# Side-chain changes in a minibinder against a DinB-like protein

The target is a DinB-like domain-containing protein from Planctomycetota.

Target sequence: MIGSMIADSARMSVGYAERLLKDVSASQFARFAEVDGKLIESNHPAFILGHLSLYPSRVVSELGADASSIMPSSKFEALFAPSATCLDDPEGKLYPAMNEITDKFFAAHQVAIDVLMSCDDQAFAAANTNERLKAKFATIGSAHAFYLGGHAMLHMGQFSAWRRAMGIGAA

Starting binder sequence: GDDDDLDKMFILYAQLGFMLFIADNSDDDEDDEESLKDFLKAVLELNGDFDEDSSYKELLTAFMKMDVDEFEENFFS

A model of the two together, with the target as the first chain:
């Protein structure tokens, strides 16, 4: 079952995010890491989890299910889209609160996992209608596997590196 | 070509992210950093941006400075 295979990968990334969040404070969450007195302009966890939260609603909608409970606002999407620039937020005024971002991340992935588990394999064979994605992914199922699997994991690696650079350590 | 190089960098970034996941399952912080340092050297050497005397912190910083957002955008362009 294609849906359960994708859901298994998504659960791995979600479980890793839970571990990565351990000992991360709200005051660190949207901050660039610093190594030997130098700020490293690399995505911080607020941007990482906000960015990853954009994809579950697209997956759910493309499978023909109701994504309304996890649909990002236009403001949230503008902050975390691939074209957005991650900014250091020392005053806590640029990004939503840590709990808002983490709640959205986990809720969005849980709804998507539930929908993935309920779909017949034929649902994933639909042609991908997104022109930017069609060159790499002929079917929506291939794109779903990427965005809830490898794409999520590569950004979790970014989060892991941030933790280590912040001095929080390995998850 | 250039598109092929950017695709390789995207895949390289994903491999490094997965290795950090595996390292995070290590119980030994000292062994974790040494093993990760060796892996970072091997992967970054394939890209040609390797300094043989680089410290763990320098290699970690080099990984973090990789522009994953640029790679992701170009992968789908």
């Amino acid at each position: 079952m294609i849906g359960s295979m994708i859901a298994d990968s998504a659960r791995m990334s979600v479980g890793y995010a839970e571990r990565l969040l351990k000992d991360v404070s709200a005051s660190q969450f949207a901050r660039f890491a610093e190594v030997d007195g130098k700020l490293i302009e690399s995505n911080h966890p607020a941007f990482i989890l906000g960015h990853l939260s954009l994809y579950p609603s697209r997956v759910v909608s493309e499978l023909g299910a109701d994504a309304s409970s996890i649909m990002p606002s236009s403001k949230f999407e503008a902050l975390f889209a691939p074209s957005a620039t991650c900014l250091d937020d020392p005053e806590g005024k640029l990004y939503p609160a840590m709990n808002e971002i983490t709640d959205k991340f986990f809720a969005a992935h849980q709804v998507a996992i539930d929908v993935l588990m309920s779909c017949d394999d034929q649902a994933f064979a639909a042609a991908n209608t997104n022109e930017r994605l069609k060159a790499k992914f002929a079917t929506i199922g291939s794109a779903h596997a990427f965005y809830l699997g490898g794409h999520a994991m590569l950004h979790m690696g970014q989060f892991s590196a941030w933790r280590r650079a912040m001095g929080i350590g390995a998850a | 070509g250039d598109d092929d190089d950017l695709d390789k960098m995207f895949i390289l970034y994903a491999q490094l992210g997965f290795m950090l996941f595996i390292a995070d399952n290590s119980d030994d912080d000292e062994d974790d950093e040494e093993s990760l340092k060796d892996f970072l050297k091997a992967v970054l050497e394939l890209n040609g941006d390797f300094d043989e005397d680089s410290s763990y912190k320098e290699l970690l910083t080099a990984f973090m400075k990789m522009d994953v957002d640029e790679f992701e955008e170009n992968f789908f362009s």

All structures and binding outcomes here are computed predictions, not measurements.

## Round 1: Ala14 to Met, Phe18 to Tyr, Asp69 to Asn

On the binder's first helix, Ala14 rests against target Leu154 and Phe18 against target Met153. On its fourth, Asp69 hydrogen-bonds to target Asn43. With these changes, the predicted interface becomes stronger, and all three are carried forward.

Met14 now also reaches target Phe146 and Gly150, and Tyr18 adds Gly150, while Asn69 loses the hydrogen bond. Larger side chains may fill the space over the target's glycine, though no single change can be credited.

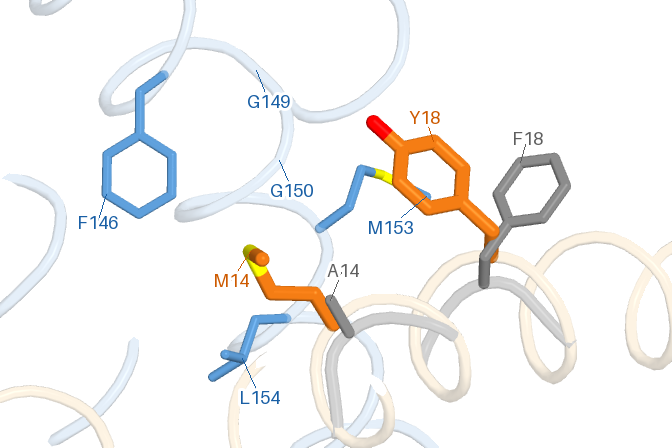
Ala14 to Met and Phe18 to Tyr, with old side chains gray, new ones orange, and target residues including Phe146, Gly150 and Met153 blue. Only one of the repeated predictions is pictured each time, with dashes for its possible hydrogen bonds; the discussion ignores those that don't recur across predictions.

## Round 2: Lys57 to Ile, Phe76 to His

Binder Lys57, on helix 3, touches target Val35 and forms a salt bridge with Asp36. Binder Phe76, on helix 4, nestles among target Leu133, Lys136, Phe137 and Phe146. If these changes are built in, the target is expected to find the binder a looser partner, so they are dropped.

Ile57 keeps Val35 but cannot pair with Asp36, and His76 leaves the cluster for target Tyr147. Losing either the charge pair or the nonpolar packing could be responsible.

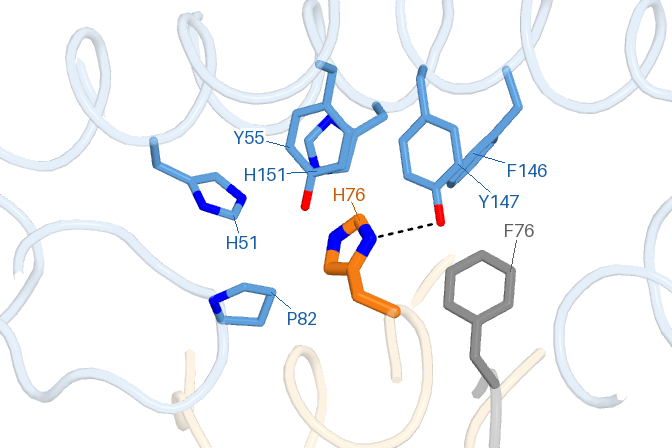
Phe76 to His near target Phe146 and Tyr147, with the old binder laid onto the new pose.

## Round 3: Lys57 to Asn, Met64 to Ile, Val68 to His

Binder Lys57 pairs with target Asp36, while Met64, also on helix 3, lies among target Ile40, Ser42, Ala161, Trp162 and Ala165. Binder Val68, on helix 4, touches target Leu154. For this binder, the changes greatly hinder predicted binding and are discarded.

The model cannot place the variant reliably, so no contacts explain the loss. Branched isoleucine may fit poorly where flexible methionine sits.

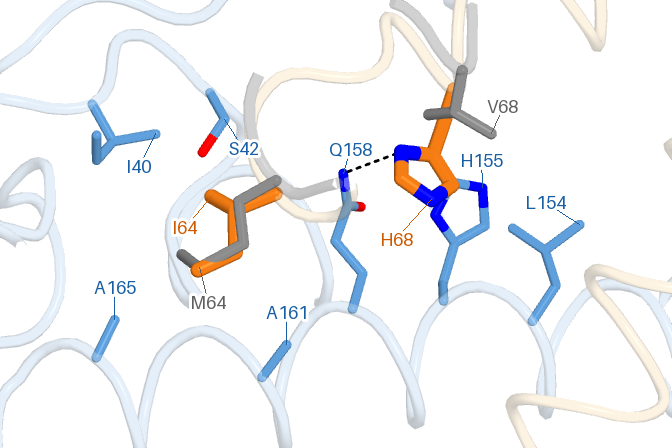
Met64 to Ile and Val68 to His near target Ile40, Leu154 and Ala161.

## Round 4: Glu72 to Leu, Phe75 to Leu

On binder helix 4, Glu72 hydrogen-bonds to target His151 and Phe75 leans on target Lys136. Given these changes, the model expects diminished binding, and neither is kept.

Each leucine only grazes its predecessor's partner, and binder Phe10 and Met14 lose some packing. Leucine's side chain cannot hydrogen-bond, which may account for part of the cost.

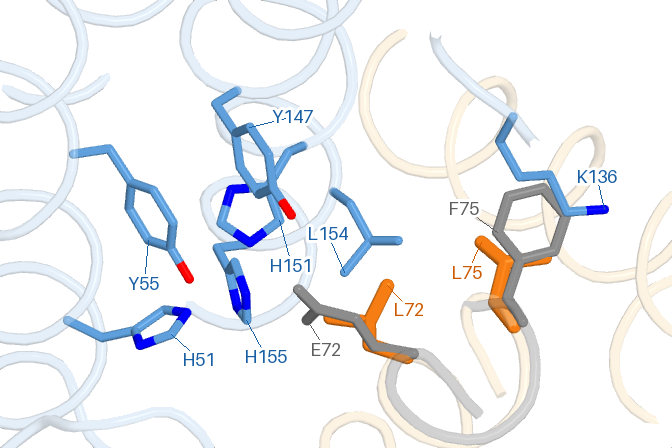
Glu72 to Leu and Phe75 to Leu near target Lys136 and His151.

## Round 5: Tyr56 to Trp, Glu72 to Phe, Phe76 to Ala

Binder Tyr56, on helix 3, hydrogen-bonds to target Arg164, Glu72 bonds to target His151, and Phe76 occupies the cluster around target Phe137. This form of the binder is predicted to grip far less tightly and is set aside.

No dependable pose emerges. Removing polar partners and a large aromatic ring together plausibly strips away too much support.

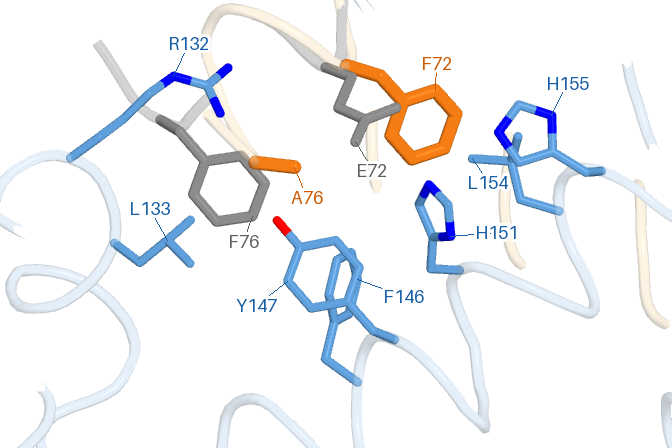
Phe76 to Ala and Glu72 to Phe near target Leu133, Phe146 and His151, with the variant laid onto the earlier pose.

## Round 6: Tyr13 to Phe, Asp32 to Ser, Phe75 to Leu

Binder Tyr13, on helix 1, touches target Leu154 and Gln158. Binder Asp32, on helix 2, pairs with target Arg164, and Phe75 meets target Lys136. In a word, the prediction is neutral, and the round 1 design stays.

Phe13 retains Leu154, Leu75 rests on Lys136, and Ser32 makes no lasting contact. The lost hydroxyl and salt bridge seem dispensable, although a new pairing of binder Asp7 with target Lys136 may compensate.

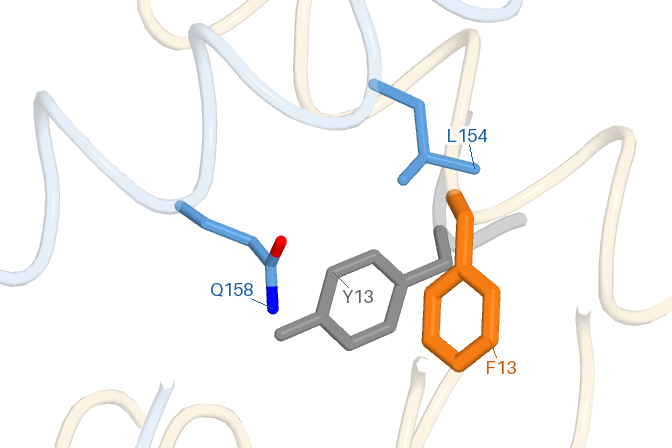
Tyr13 to Phe beside target Leu154 and Gln158.

## Round 7: Asp24 to Glu, Leu36 to Glu, Met64 to Phe

Binder Asp24, on helix 1, hydrogen-bonds to target Tyr16 and Ser160 and pairs with Arg164. Binder Leu36, on helix 2, brushes that arginine, while Met64 sits against target Trp162 and its neighbours. Under these changes, the modelled interface becomes much weaker, and they are rejected.

The binder's placement is uncertain. A longer acid might overshoot the polar partners of position 24, or a rigid ring might crowd position 64.

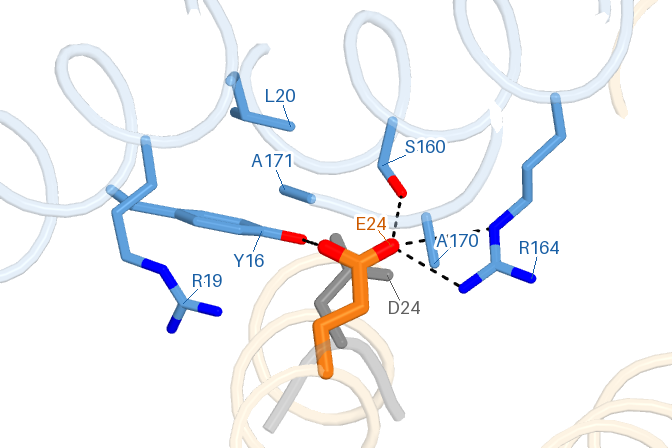
Asp24 to Glu near target Tyr16, Ser160 and Arg164.

## Round 8: Tyr13 to His, Lys65 to Phe

Binder Tyr13 lies against target Leu154 and Gln158, and Lys65, on helix 3, skims target Ile40. With both replaced, the target is predicted to find an essentially unchanged partner, so neither change is adopted.

His13 keeps Leu154 and Phe65 settles against target Lys38 and Ile40, but binder Leu20 and Asp32 let go of target Arg164. Gains and losses may cancel.

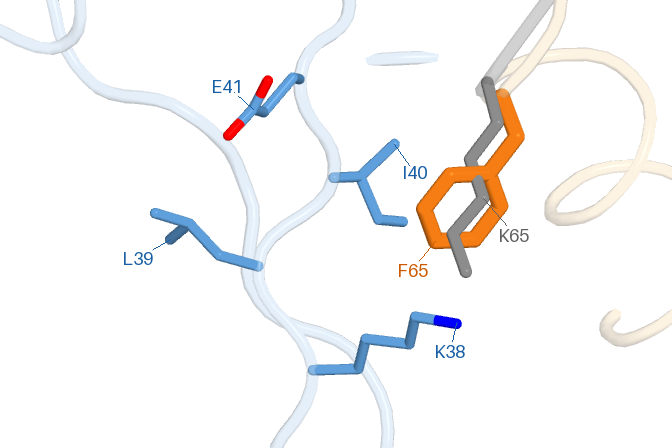
Lys65 to Phe beside target Lys38 and Ile40.

## Round 9: Thr61 to Phe, Val68 to Trp

Binder Thr61, on helix 3, touches target Ile40, and Val68 touches target Leu154. For this binder, the pair severely hinders computed binding and is abandoned.

Without a trustworthy pose, the cause is conjecture: both changes put bulky rings where there may be room only for small side chains.

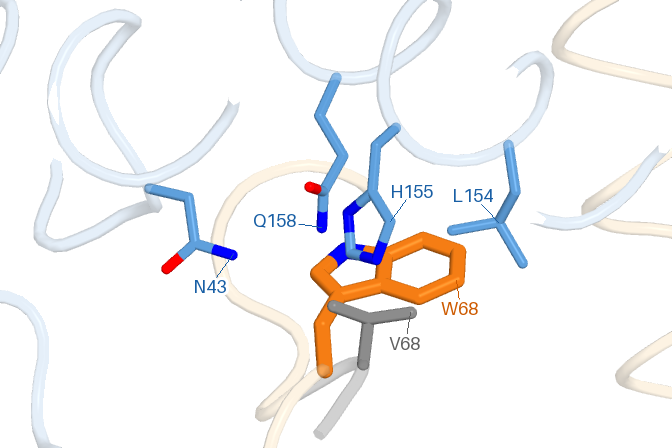
Val68 to Trp near target Leu154, His155 and Gln158.

## Round 10: Thr61 to Leu, Glu72 to Asp

Binder Thr61 rests on target Ile40, and Glu72 bonds to target His151. Given these changes, the model expects sharply diminished binding, and the best design so far stands.

There are no reliable contacts to explain so large a loss. Aspartate keeps the charge but may fall short of the histidine, and leucine may be too large at position 61.

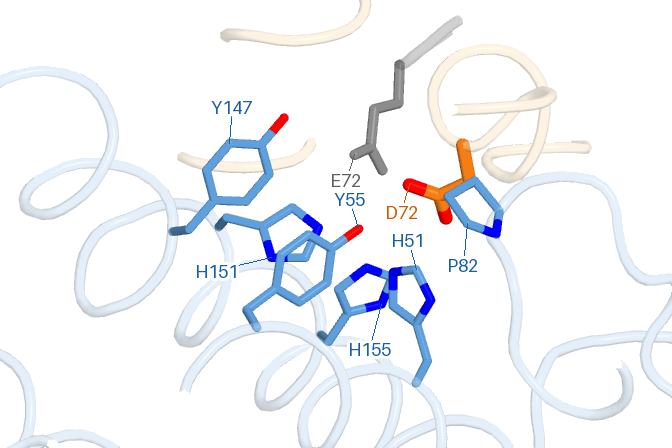
Glu72 to Asp near target His51, His151 and His155, with the variant laid onto the earlier pose.

## Round 11: Leu20 to Asn, Lys57 to Thr

Binder Leu20, on helix 1, covers target Gly157, Ser160 and Arg164, while Lys57 pairs with target Asp36. This form is predicted to grip less tightly and is not retained.

Asn20 hydrogen-bonds to the backbone of Gly157 but gives up packing there and on Arg164, and Thr57 loses the salt bridge. The new bond apparently does not repay those losses.

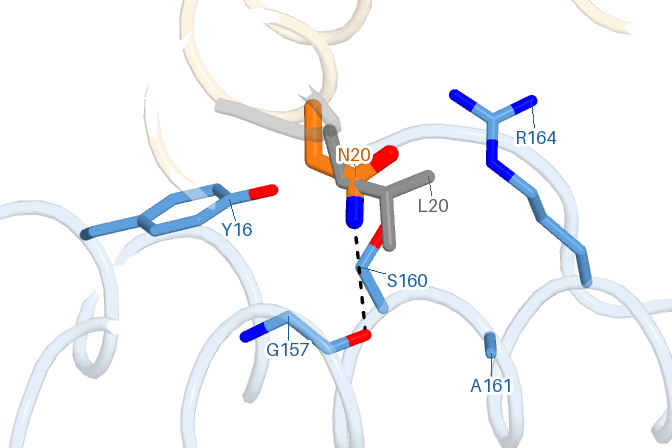
Leu20 to Asn near target Gly157, Ser160 and Arg164.

## Round 12: Met14 to Gly, Phe75 to Gln, Phe76 to Ala

Binder Met14 spans target Phe146, Gly150 and Leu154, while binder Phe75 and Phe76 cover the patch around target Lys136. The predicted outcome, in a word, is worse, and the changes go no further.

All three replacements make only glancing contact. Lost nonpolar burial is the likely cost, and glycine may also loosen the binder's first helix.

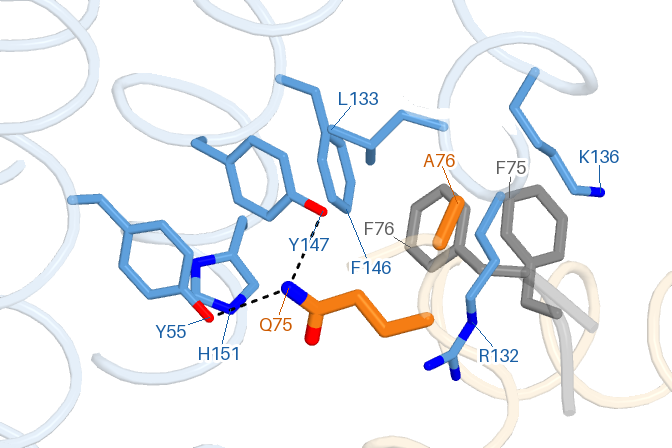
Phe76 to Ala and Phe75 to Gln near target Arg132, Lys136 and Tyr147.

## Round 13: Asp24 to Ile, Val68 to Leu, Glu73 to Asn

Binder Asp24 links target Tyr16, Ser160 and Arg164. On binder helix 4, Val68 meets target Leu154 and Glu73 grazes target Arg132. Under these changes, the predicted interface becomes far weaker, and none is kept.

The model settles on no clear arrangement. Isoleucine cannot supply aspartate's polar bonds, but the extra bulk at position 68 may matter too.

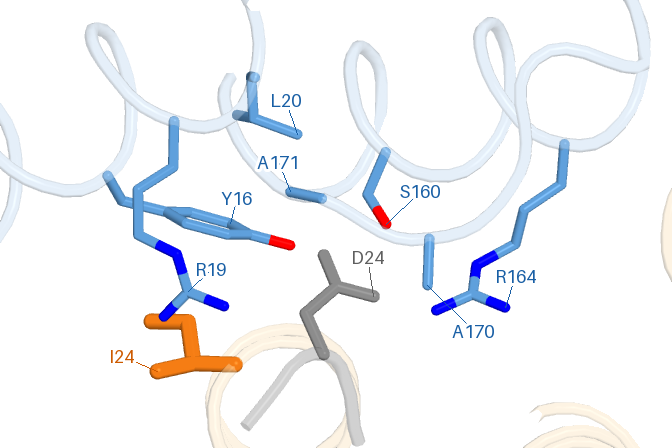
Asp24 to Ile near target Tyr16, Arg19 and Arg164.

## Round 14: Phe10 to His, Asp24 to Ser

On binder helix 1, Phe10 lies against target Phe146 and Leu154, and Asp24 holds the polar network around target Arg164. With these changes built in, the binder is expected to be a looser partner, so they are dropped.

His10 finds no stable contact, and Ser24 only brushes its neighbours. Histidine is probably too polar for its patch, while serine lacks aspartate's charge and reach.

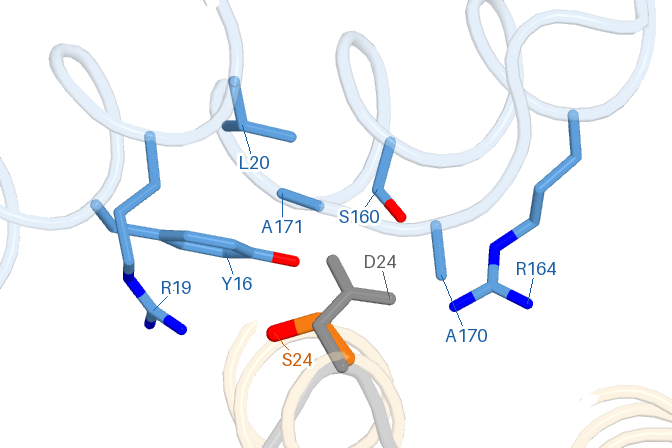
Asp24 to Ser near target Tyr16, Ser160 and Arg164.

## Round 15: Phe10 to Ile, Asp24 to Ile, Glu72 to His

Binder Phe10 touches target Phe146 and Leu154, Asp24 pairs with target Arg164, and Glu72 bonds to target His151. For this binder, the combination hinders modelled binding, and the round 1 design remains the best so far.

The pose shifts: Ile10 meets target Ala145, Ile24 lies on target Tyr16 and Gly157, and His72 moves to the patch around target Phe137. This packing seems a poor substitute for the original polar bonds.

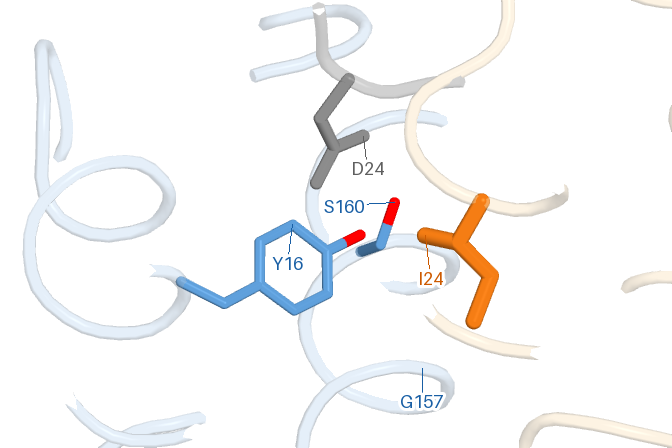
Asp24 to Ile near target Tyr16, Gly157 and Ser160, with the old binder laid onto the new pose.

## Round 16: Tyr13 to Phe, Leu20 to Phe

Binder Tyr13 contacts target Leu154 and Gln158, and Leu20 covers target Gly157, Ser160 and Arg164. Given these changes, the model expects greatly improved binding, and both are carried forward.

Phe13 keeps Leu154, while Phe20 holds leucine's contacts and adds target Ala161. A broad ring plausibly suits the shallow surface left by these mostly small target residues. Phe13 was part of a neutral set in round 6, which points toward Phe20 without isolating it.

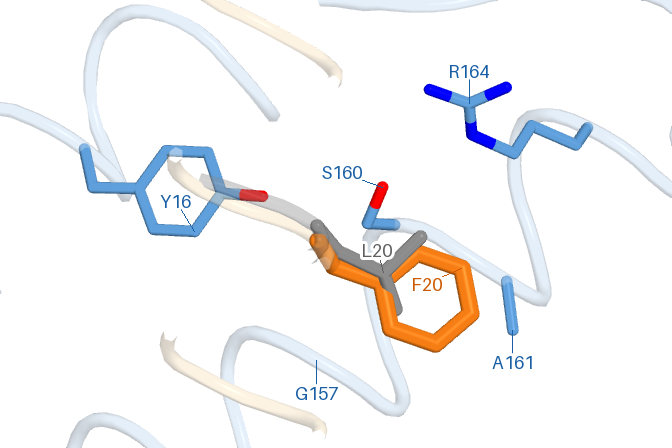
Leu20 to Phe near target Gly157, Ser160, Ala161 and Arg164.

## Round 17: Phe21 to Tyr, Leu60 to Ile, Asn74 to Ala

Binder Phe21, on helix 1, touches target Met12, Tyr16 and Met153. Binder Leu60, on helix 3, meets target Ala161, Arg164 and Ala165, while binder Asn74, on helix 4, has no regular partner. This form is predicted to grip more tightly than the round 16 design, and all three changes are kept.

Tyr21 preserves the ring's contacts, Ile60 keeps only Ala161, and Ala74 stays free of the target. Elsewhere, binder Glu33 gains a salt bridge to target Arg164. These contacts do not clearly explain the gain, though alanine's preference for helices may help.

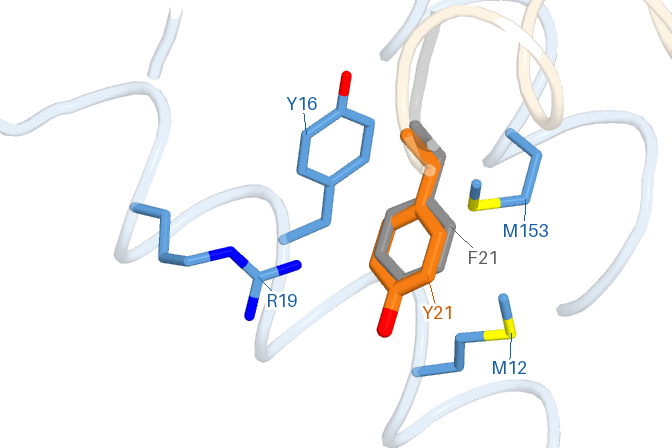
Phe21 to Tyr near target Met12, Tyr16 and Met153.

## The resulting design

The round 17 design is the best overall, with a confidently modelled interface and far better predicted binding than the start. It combines the changes from rounds 1, 16 and 17.

Final binder sequence: GDDDDLDKMFILFMQLGYMFYIADNSDDDEDDEESLKDFLKAVLELNGDFDEDSSYKELITAFMKMDVNEFEEAFFS

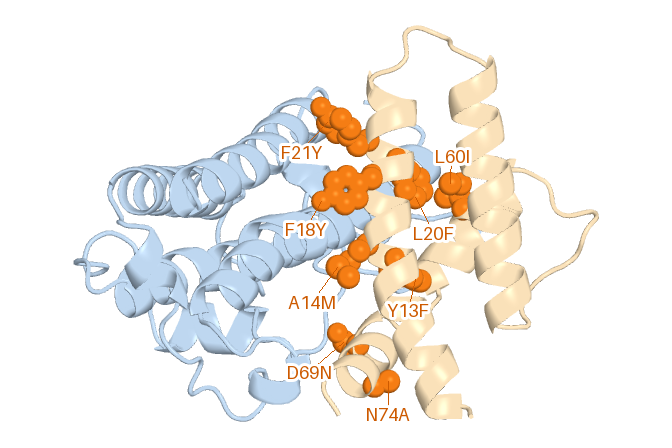
The final complex, with the target pale blue, the binder pale orange, and side chains that differ from the start as orange spheres.

## What this target wants from a binder

The predictions favor large, mostly nonpolar side chains along binder helix 1, facing the target from Phe146 to Arg164: phenylalanine at 10 and 20, methionine at 14, and aromatic rings at 18 and 21. Position 13 appears to tolerate several rings. Further packing comes from binder Met64 beside target Trp162 and binder Phe76 beside target Phe137.

They also favor well-placed charged side chains on the binder: Asp24 for target Tyr16, Ser160 and Arg164, Lys57 for target Asp36, and Glu72, which ends up paired with target Arg132.

They disfavor replacing those charged residues or Met64, putting smaller or more polar residues at 10, 14, 20 or 76, and enlarging Thr61 or Val68. Because every round combines changes, these preferences are inferences from recurring patterns.